# Fitting a minibinder to a thiol:disulfide oxidoreductase

The target is a thiol:disulfide oxidoreductase from Rhodocyclales, or possibly one domain of it.

Target sequence: MNVRSTLLALACWAAVPVAAFADQSRLQPADKLPDAPPALQRVLDTLPGQAVLVNFWASWCEPCRQEMPGLVAFAEAEPGLALVTVAVADRAADTRRFIEDYLLDGLTVVADPDQAIARAWGVRLLPTTYMLDVRHRPQLRLVGEANWYDAALRAQVHSVLLNQAKGIPP

Starting binder, 78 residues: MREFVIRDPDDREYRFYLDEDRLYVFQGNAASVIPLEDEEEIDEALEYLDEMNSDSEDYRELKRELRELRERRRRRRR

The site surrounds target Trp60 and the loops carrying target Leu126 and Glu145. Below, residues belong to the binder unless marked as the target's. All structures and outcomes are computed predictions, with no experiment behind them. Each mutant is compared with the working design, the best so far.

## Valine in place of Arg12, phenylalanine in place of Tyr24, asparagine in place of Gln27

Problem: In the binder's strands, Arg12 grazes target Val18, Tyr24 rests on target Trp60, and Gln27 meets target Phe21. How does this mutant fare?

Solution: It scores far below the starting design. All three positions keep their partners, so the contacts leave the drop unexplained.

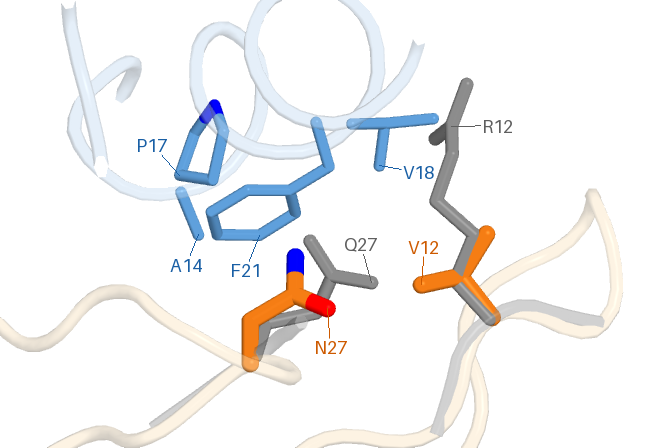
Asparagine in place of Gln27 and valine in place of Arg12 near target Val18 and Phe21, with old side chains gray, new ones orange and target residues blue. Throughout, dashed lines are the polar contacts of just the one model drawn; a bond that most other predictions lack is treated as absent in the text.

## Isoleucine in place of Arg22, valine in place of Ala31, arginine in place of Glu51

Problem: Strand residues Arg22 and Ala31 hydrogen-bond to the target backbone at Ala89 and Leu126, respectively. Helical Glu51 has no lasting partner. What happens?

Solution: The modelled interface deteriorates sharply, and the binder cannot be placed reliably. Branched valine may crowd the backbone pairing, but its effect is not isolated.

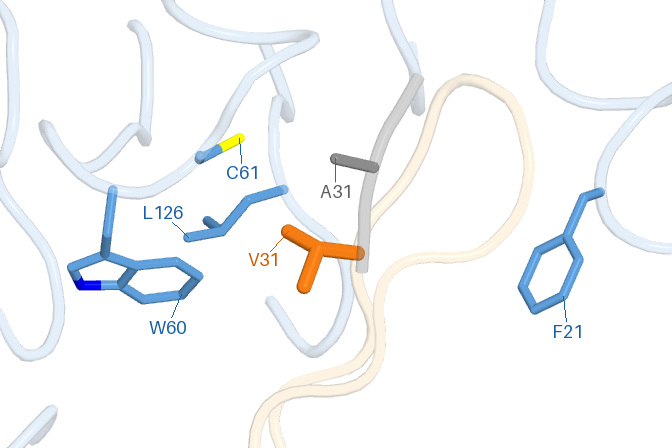
Valine in place of Ala31, with target Trp60, Cys61 and Leu126.

## Leucine in place of Arg22, tyrosine in place of Glu44, methionine in place of Glu51

Problem: Arg22 bonds to target Ala89 but lies near the like-charged target Arg91. On the helix, Glu44 brushes target Ala11 and Glu51 is free. What does removing these charges do?

Solution: It is predicted to diminish binding greatly. The binder docks differently, with Leu22 disengaged, Tyr44 on target Arg119 and Met51 on target Arg124. Arg22 may have helped hold the original orientation.

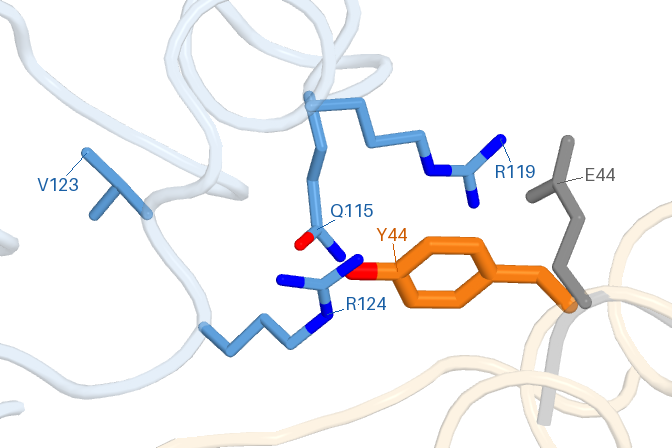
Tyrosine in place of Glu44, with target Arg119 and Arg124.

## Asparagine in place of Phe26, valine in place of Gln27, leucine in place of Ala30

Problem: These strand positions lie against target Trp60, Phe21 and Leu125, respectively. How does the interface respond?

Solution: The modelled interaction gets stronger, and this becomes the working design. The binder shifts, with Asn26 hydrogen-bonding to the backbone of target Trp60 and Glu62. Val27 meets target Val16, while Leu30 reaches target Ala20, Leu125 and Val143. Added hydrogen bonds and broader nonpolar contact may both contribute.

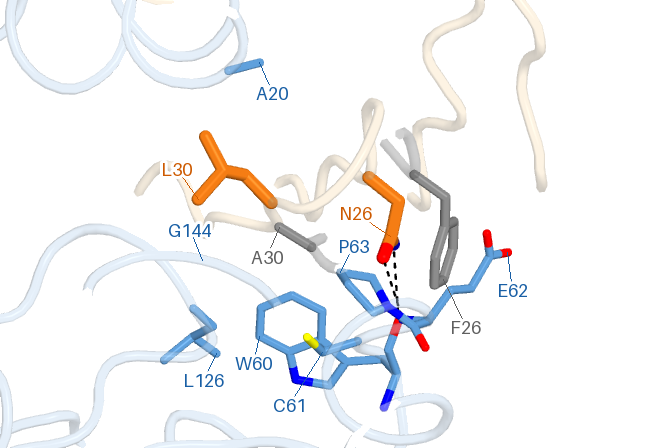
Leucine in place of Ala30 and asparagine in place of Phe26, with target Ala20, Trp60 and Glu62.

## Phenylalanine in place of Tyr24, arginine in place of Asn26, glutamine in place of Glu47

Problem: Tyr24 leans on target Trp60, Asn26 bonds to the backbone there, and helical Glu47 has no regular partner. What follows?

Solution: The mutant scores far below the working design, and no dependable arrangement emerges. Arginine may be too long to reproduce asparagine's bonds, though the other mutations could also matter.

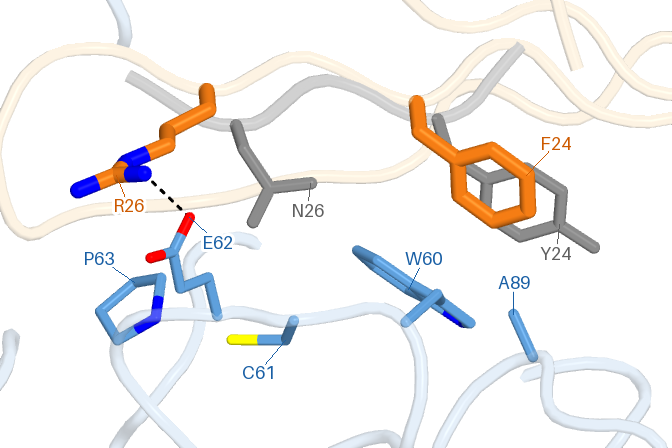
Arginine in place of Asn26 and phenylalanine in place of Tyr24, with target Trp60 and Glu62.

## Leucine in place of Glu40

Problem: Glu40, on the helix, makes no sustained target contact. Does a nonpolar replacement matter?

Solution: Predicted binding is about the same, and the mutation is not kept. Leucine finds no partner either, which probably explains why.

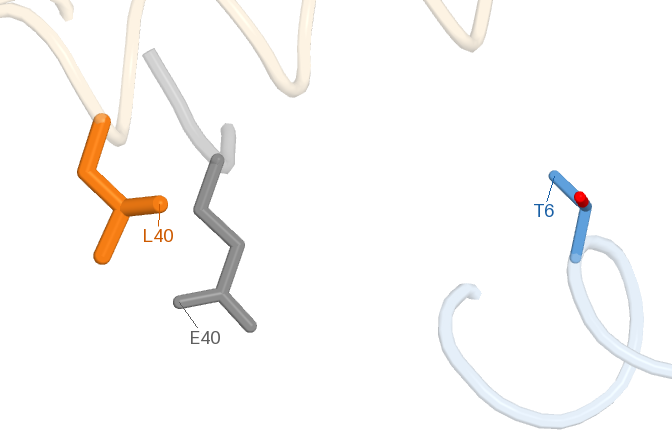
Leucine in place of Glu40, with target Thr6.

## Glycine in place of Asp19, arginine in place of Asn26, glycine in place of Ala31

Problem: Loop residue Asp19 forms a salt bridge with target Arg91. Asn26 bonds to target Trp60 and Glu62, while Ala31 nestles against target Trp60 and Cys61. What is the effect?

Solution: The mutations are expected to reduce affinity. In a different docking, Gly19 and Arg26 disengage, while Gly31 pairs with the backbone of target Arg124 and Leu126. Losing two polar anchors is a plausible cause.

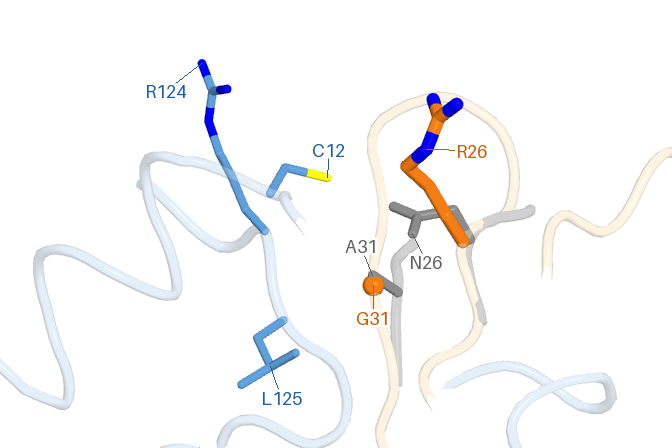
Glycine in place of Ala31 and arginine in place of Asn26, with target Arg124 and Leu125.

## Tryptophan in place of Met1, histidine in place of Asp19, valine in place of Glu47

Problem: Terminal Met1 skims target Arg91, Asp19 pairs with its charge, and Glu47 is unengaged. How does the mutant compare?

Solution: It scores about level with the working design, which stays. Trp1 settles on target Trp60, but the salt bridge disappears, so gains and losses may cancel.

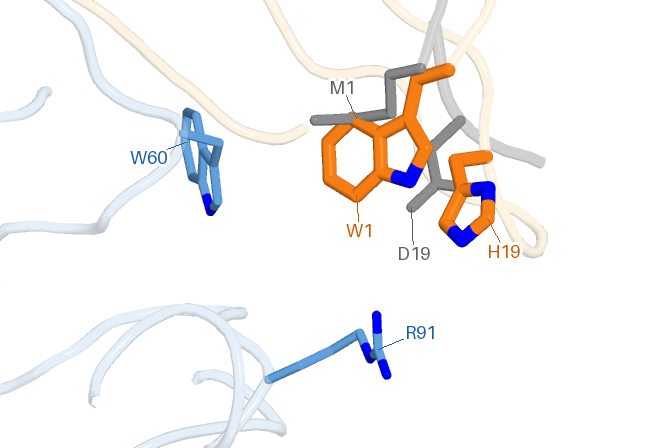
Tryptophan in place of Met1 and histidine in place of Asp19, with target Trp60 and Arg91.

## Alanine in place of Ser32, valine in place of Tyr48, glutamine in place of Glu51

Problem: Strand residue Ser32 touches target Trp13 and bonds to the backbone of target Arg124. Helical Tyr48 covers target Trp13 and Ala14, and Glu51 grazes the latter. What results?

Solution: The modelled interface improves, and all three mutations carry forward. The binder shifts, bringing Val48 onto target Leu7, and Val25 and Val27 onto target Leu10. Ala32 makes only glancing contacts, and Gln51 none that last. Smaller side chains may let the target's hydrophobic N-terminal helix fit more snugly.

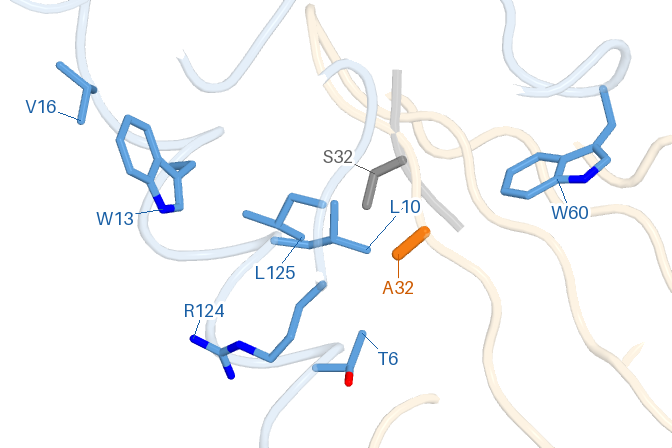
Alanine in place of Ser32, with target Leu10, Trp13 and Arg124.

## Lysine in place of Arg12, phenylalanine in place of Tyr14, serine in place of Glu44

Problem: Arg12 lies on target Ala14 and Ala15, its strand neighbour Tyr14 brushes target Ala11, and Glu44 meets target Val3. What changes?

Solution: Expected affinity hardly moves, and the working design stands. The binder slides, placing Lys12 on target Val3 and Phe14 on target Thr6, apparently trading comparable contacts.

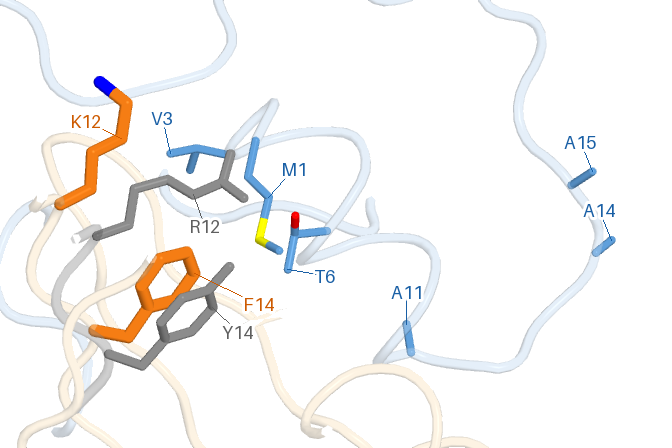
Lysine in place of Arg12 and phenylalanine in place of Tyr14, with target Val3, Thr6 and Ala14.

## Alanine in place of Glu47

Problem: Glu47 now forms a salt bridge with target Arg4. What is that pairing worth?

Solution: The modelled interaction holds about steady, and Glu47 stays. Alanine scarcely reaches target Arg4, suggesting the bridge adds little, as is common where water competes for the charges.

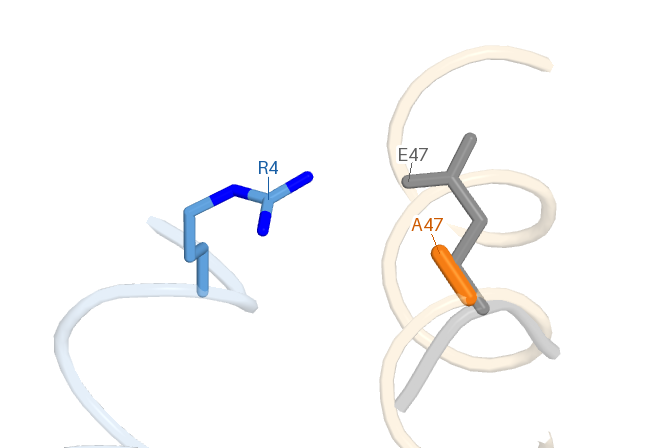
Alanine in place of Glu47, with target Arg4.

## Alanine in place of Tyr24

Problem: Tyr24 rests against target Trp60. How does a methyl group compare?

Solution: The modelled interaction gets weaker. Alanine still touches target Trp60, but probably buries less of it than an aromatic ring does. Arg22 also loses its bond to target Pro113.

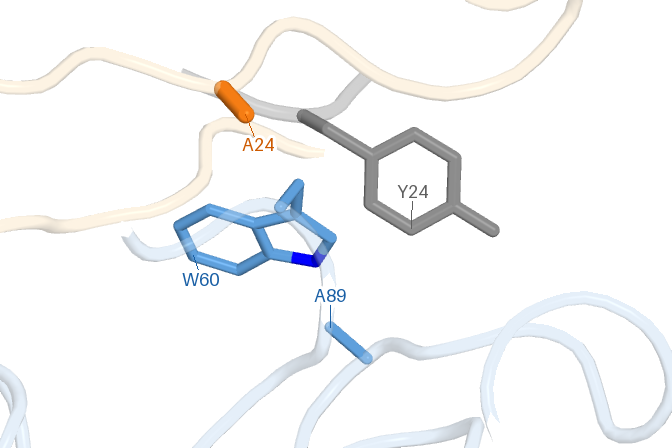
Alanine in place of Tyr24, with target Trp60 and Ala89.

## Alanine in place of Val33

Problem: Strand residue Val33 contacts target Trp60, Ala89 and Gln115. What does trimming it do?

Solution: The mutation is predicted to boost binding and joins the working design. Ala33 still meets target Trp60, and both its backbone and Arg22 now hydrogen-bond to target Gln115. Less bulk seemingly lets these polar groups approach.

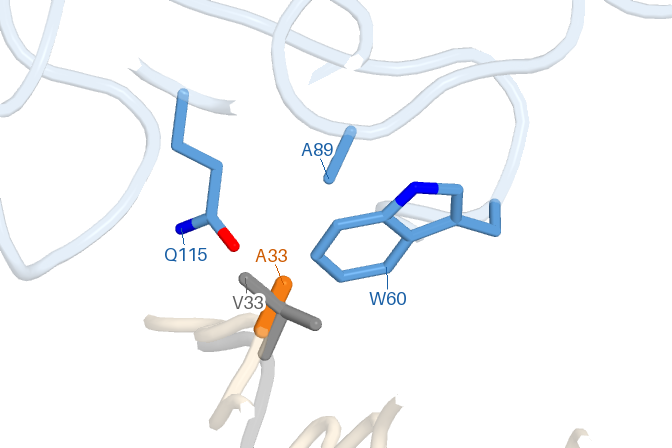
Alanine in place of Val33, with target Trp60, Ala89 and Gln115.

## Aspartate in place of Ala33

Problem: Ala33 touches target Trp60 and bonds to target Gln115. How does a carboxylate fare here?

Solution: The mutant scores below the working design. Asp33 bonds to target Gln115, but Arg22 loses its contacts with target Ala89, Pro113 and Gln115. The larger, charged side chain may disturb that network.

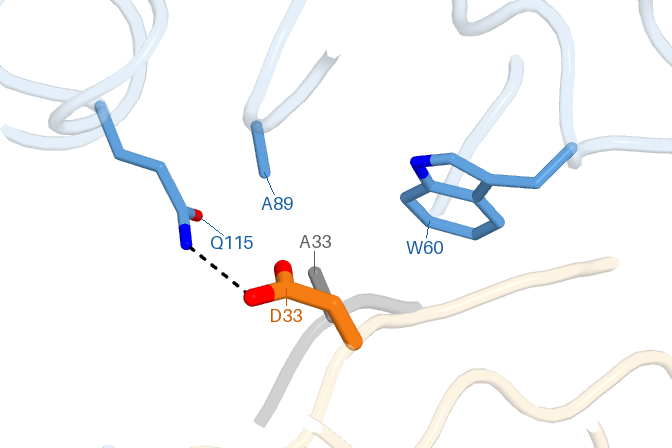
Aspartate in place of Ala33, with target Trp60, Ala89 and Gln115.

## Methionine in place of Asn26, tyrosine in place of Leu30, phenylalanine in place of Glu41

Problem: Asn26 bonds to the target backbone, Leu30 sits among target Leu10, Trp13, Leu125 and Val143, and helical Glu41 touches target Val3. What do bulkier residues bring?

Solution: They are expected to reduce affinity greatly. Met26 lies against target Trp60 and Glu62 without hydrogen bonds, Tyr30 lacks leucine's contacts with the target helix, and Phe41 is unengaged. Lost bonds and disrupted packing around target Leu10 probably share the blame.

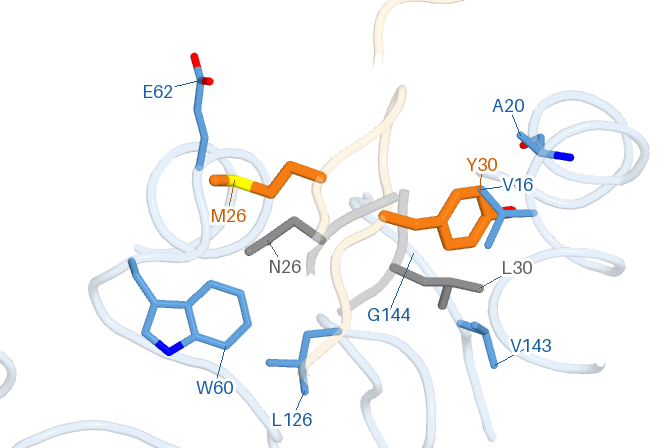
Tyrosine in place of Leu30 and methionine in place of Asn26, with target Trp60, Glu62 and Val143.

## Lysine in place of Asp19, tryptophan in place of Ala31, methionine in place of Ala33

Problem: Asp19 now only grazes target Arg91, while the alanines touch target Cys61 and Trp60, respectively. What is the outcome?

Solution: The modelled interface deteriorates severely. Trp31 and Met33 add packing, but Asn26 loses its bond to target Trp60, and Arg22 its bond to target Gln115. Crowding may be responsible, along with repulsion between Lys19 and target Arg91.

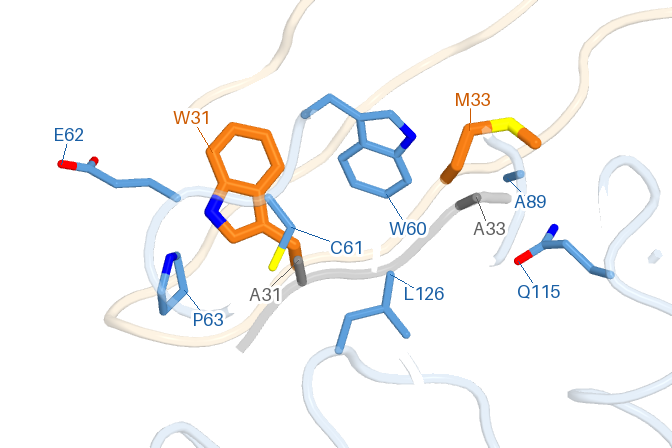
Tryptophan in place of Ala31 and methionine in place of Ala33, with target Trp60, Cys61 and Gln115.

## Isoleucine in place of Val25

Problem: Strand residue Val25 presses on target Leu10. Does an extra carbon count?

Solution: Predicted binding is essentially unchanged, so valine remains. Isoleucine also reaches target Leu7, apparently for little net benefit.

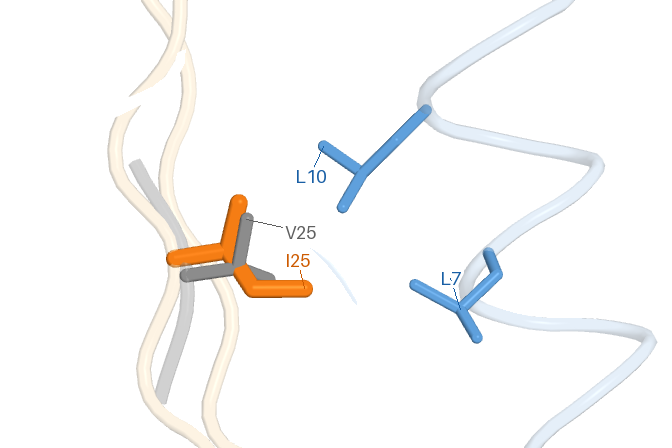
Isoleucine in place of Val25, with target Leu7 and Leu10.

## Tryptophan in place of Phe16, glutamate in place of Val25, alanine in place of Val27

Problem: Strand residue Phe16 skims target Leu7, and both valines contact target Leu10. How does this combination do?

Solution: The modelled interaction gets much weaker. Glu25 and Ala27 move to the region of target Val18, Trp16 has no stable partner, and Leu30 loses target Leu10 and Trp13. Adding charge and removing bulk likely spoil the hydrophobic patch.

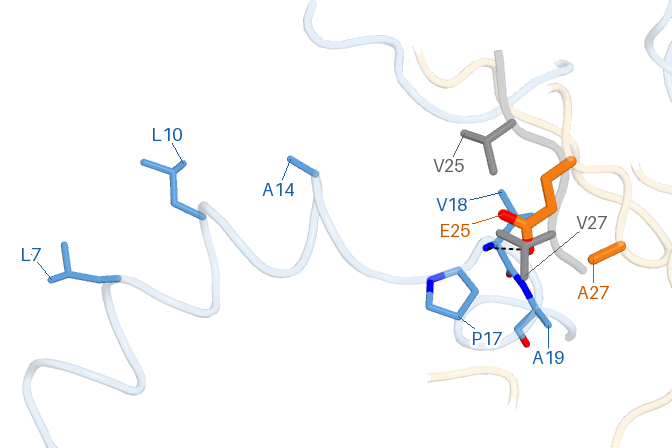
Glutamate in place of Val25 and alanine in place of Val27, with target Leu10, Val18 and Ala19.

## The resulting design and the target's preferences

The best design carries Asn26, Val27, Leu30, Ala32, Ala33, Val48 and Gln51. It scores far above the start, with a confidently predicted interface.

Final sequence: MREFVIRDPDDREYRFYLDEDRLYVNVGNLAAAIPLEDEEEIDEALEVLDQMNSDSEDYRELKRELRELRERRRRRRR

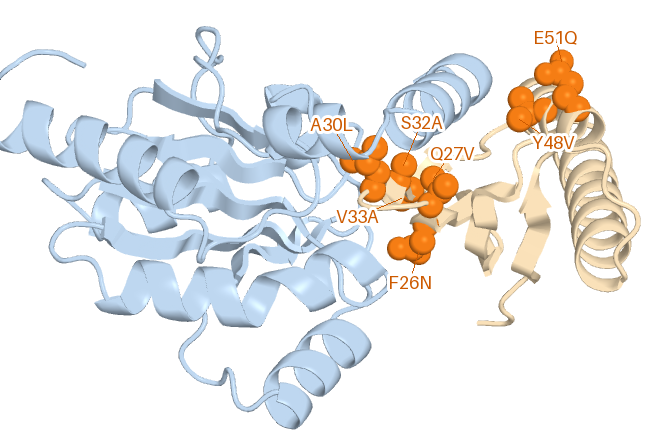
The final complex, with the target pale blue, the binder pale orange and mutated side chains as orange spheres.

Around target Trp60, the predictions favor an aromatic ring at binder position 24, a short hydrogen-bonding side chain at 26, and alanine at 33, which seems to leave Arg22 room to reach target Gln115. Backbone bonds join Ala31 to target Leu126 and Asn29 to target Glu145. Against the target's N-terminal helix, they favor aliphatic residues at binder positions 25, 27, 30, 32 and 48. Single mutations support the preferences at 24 and 33, while the others are inferred from contacts and combined changes.

The predictions argue against bulk at 31 and 33, charge at 25 and 33, long side chains at 26, and replacing Arg22 with a nonpolar residue. Overall, they favor a close fit that preserves hydrogen bonds over extra packing that displaces them.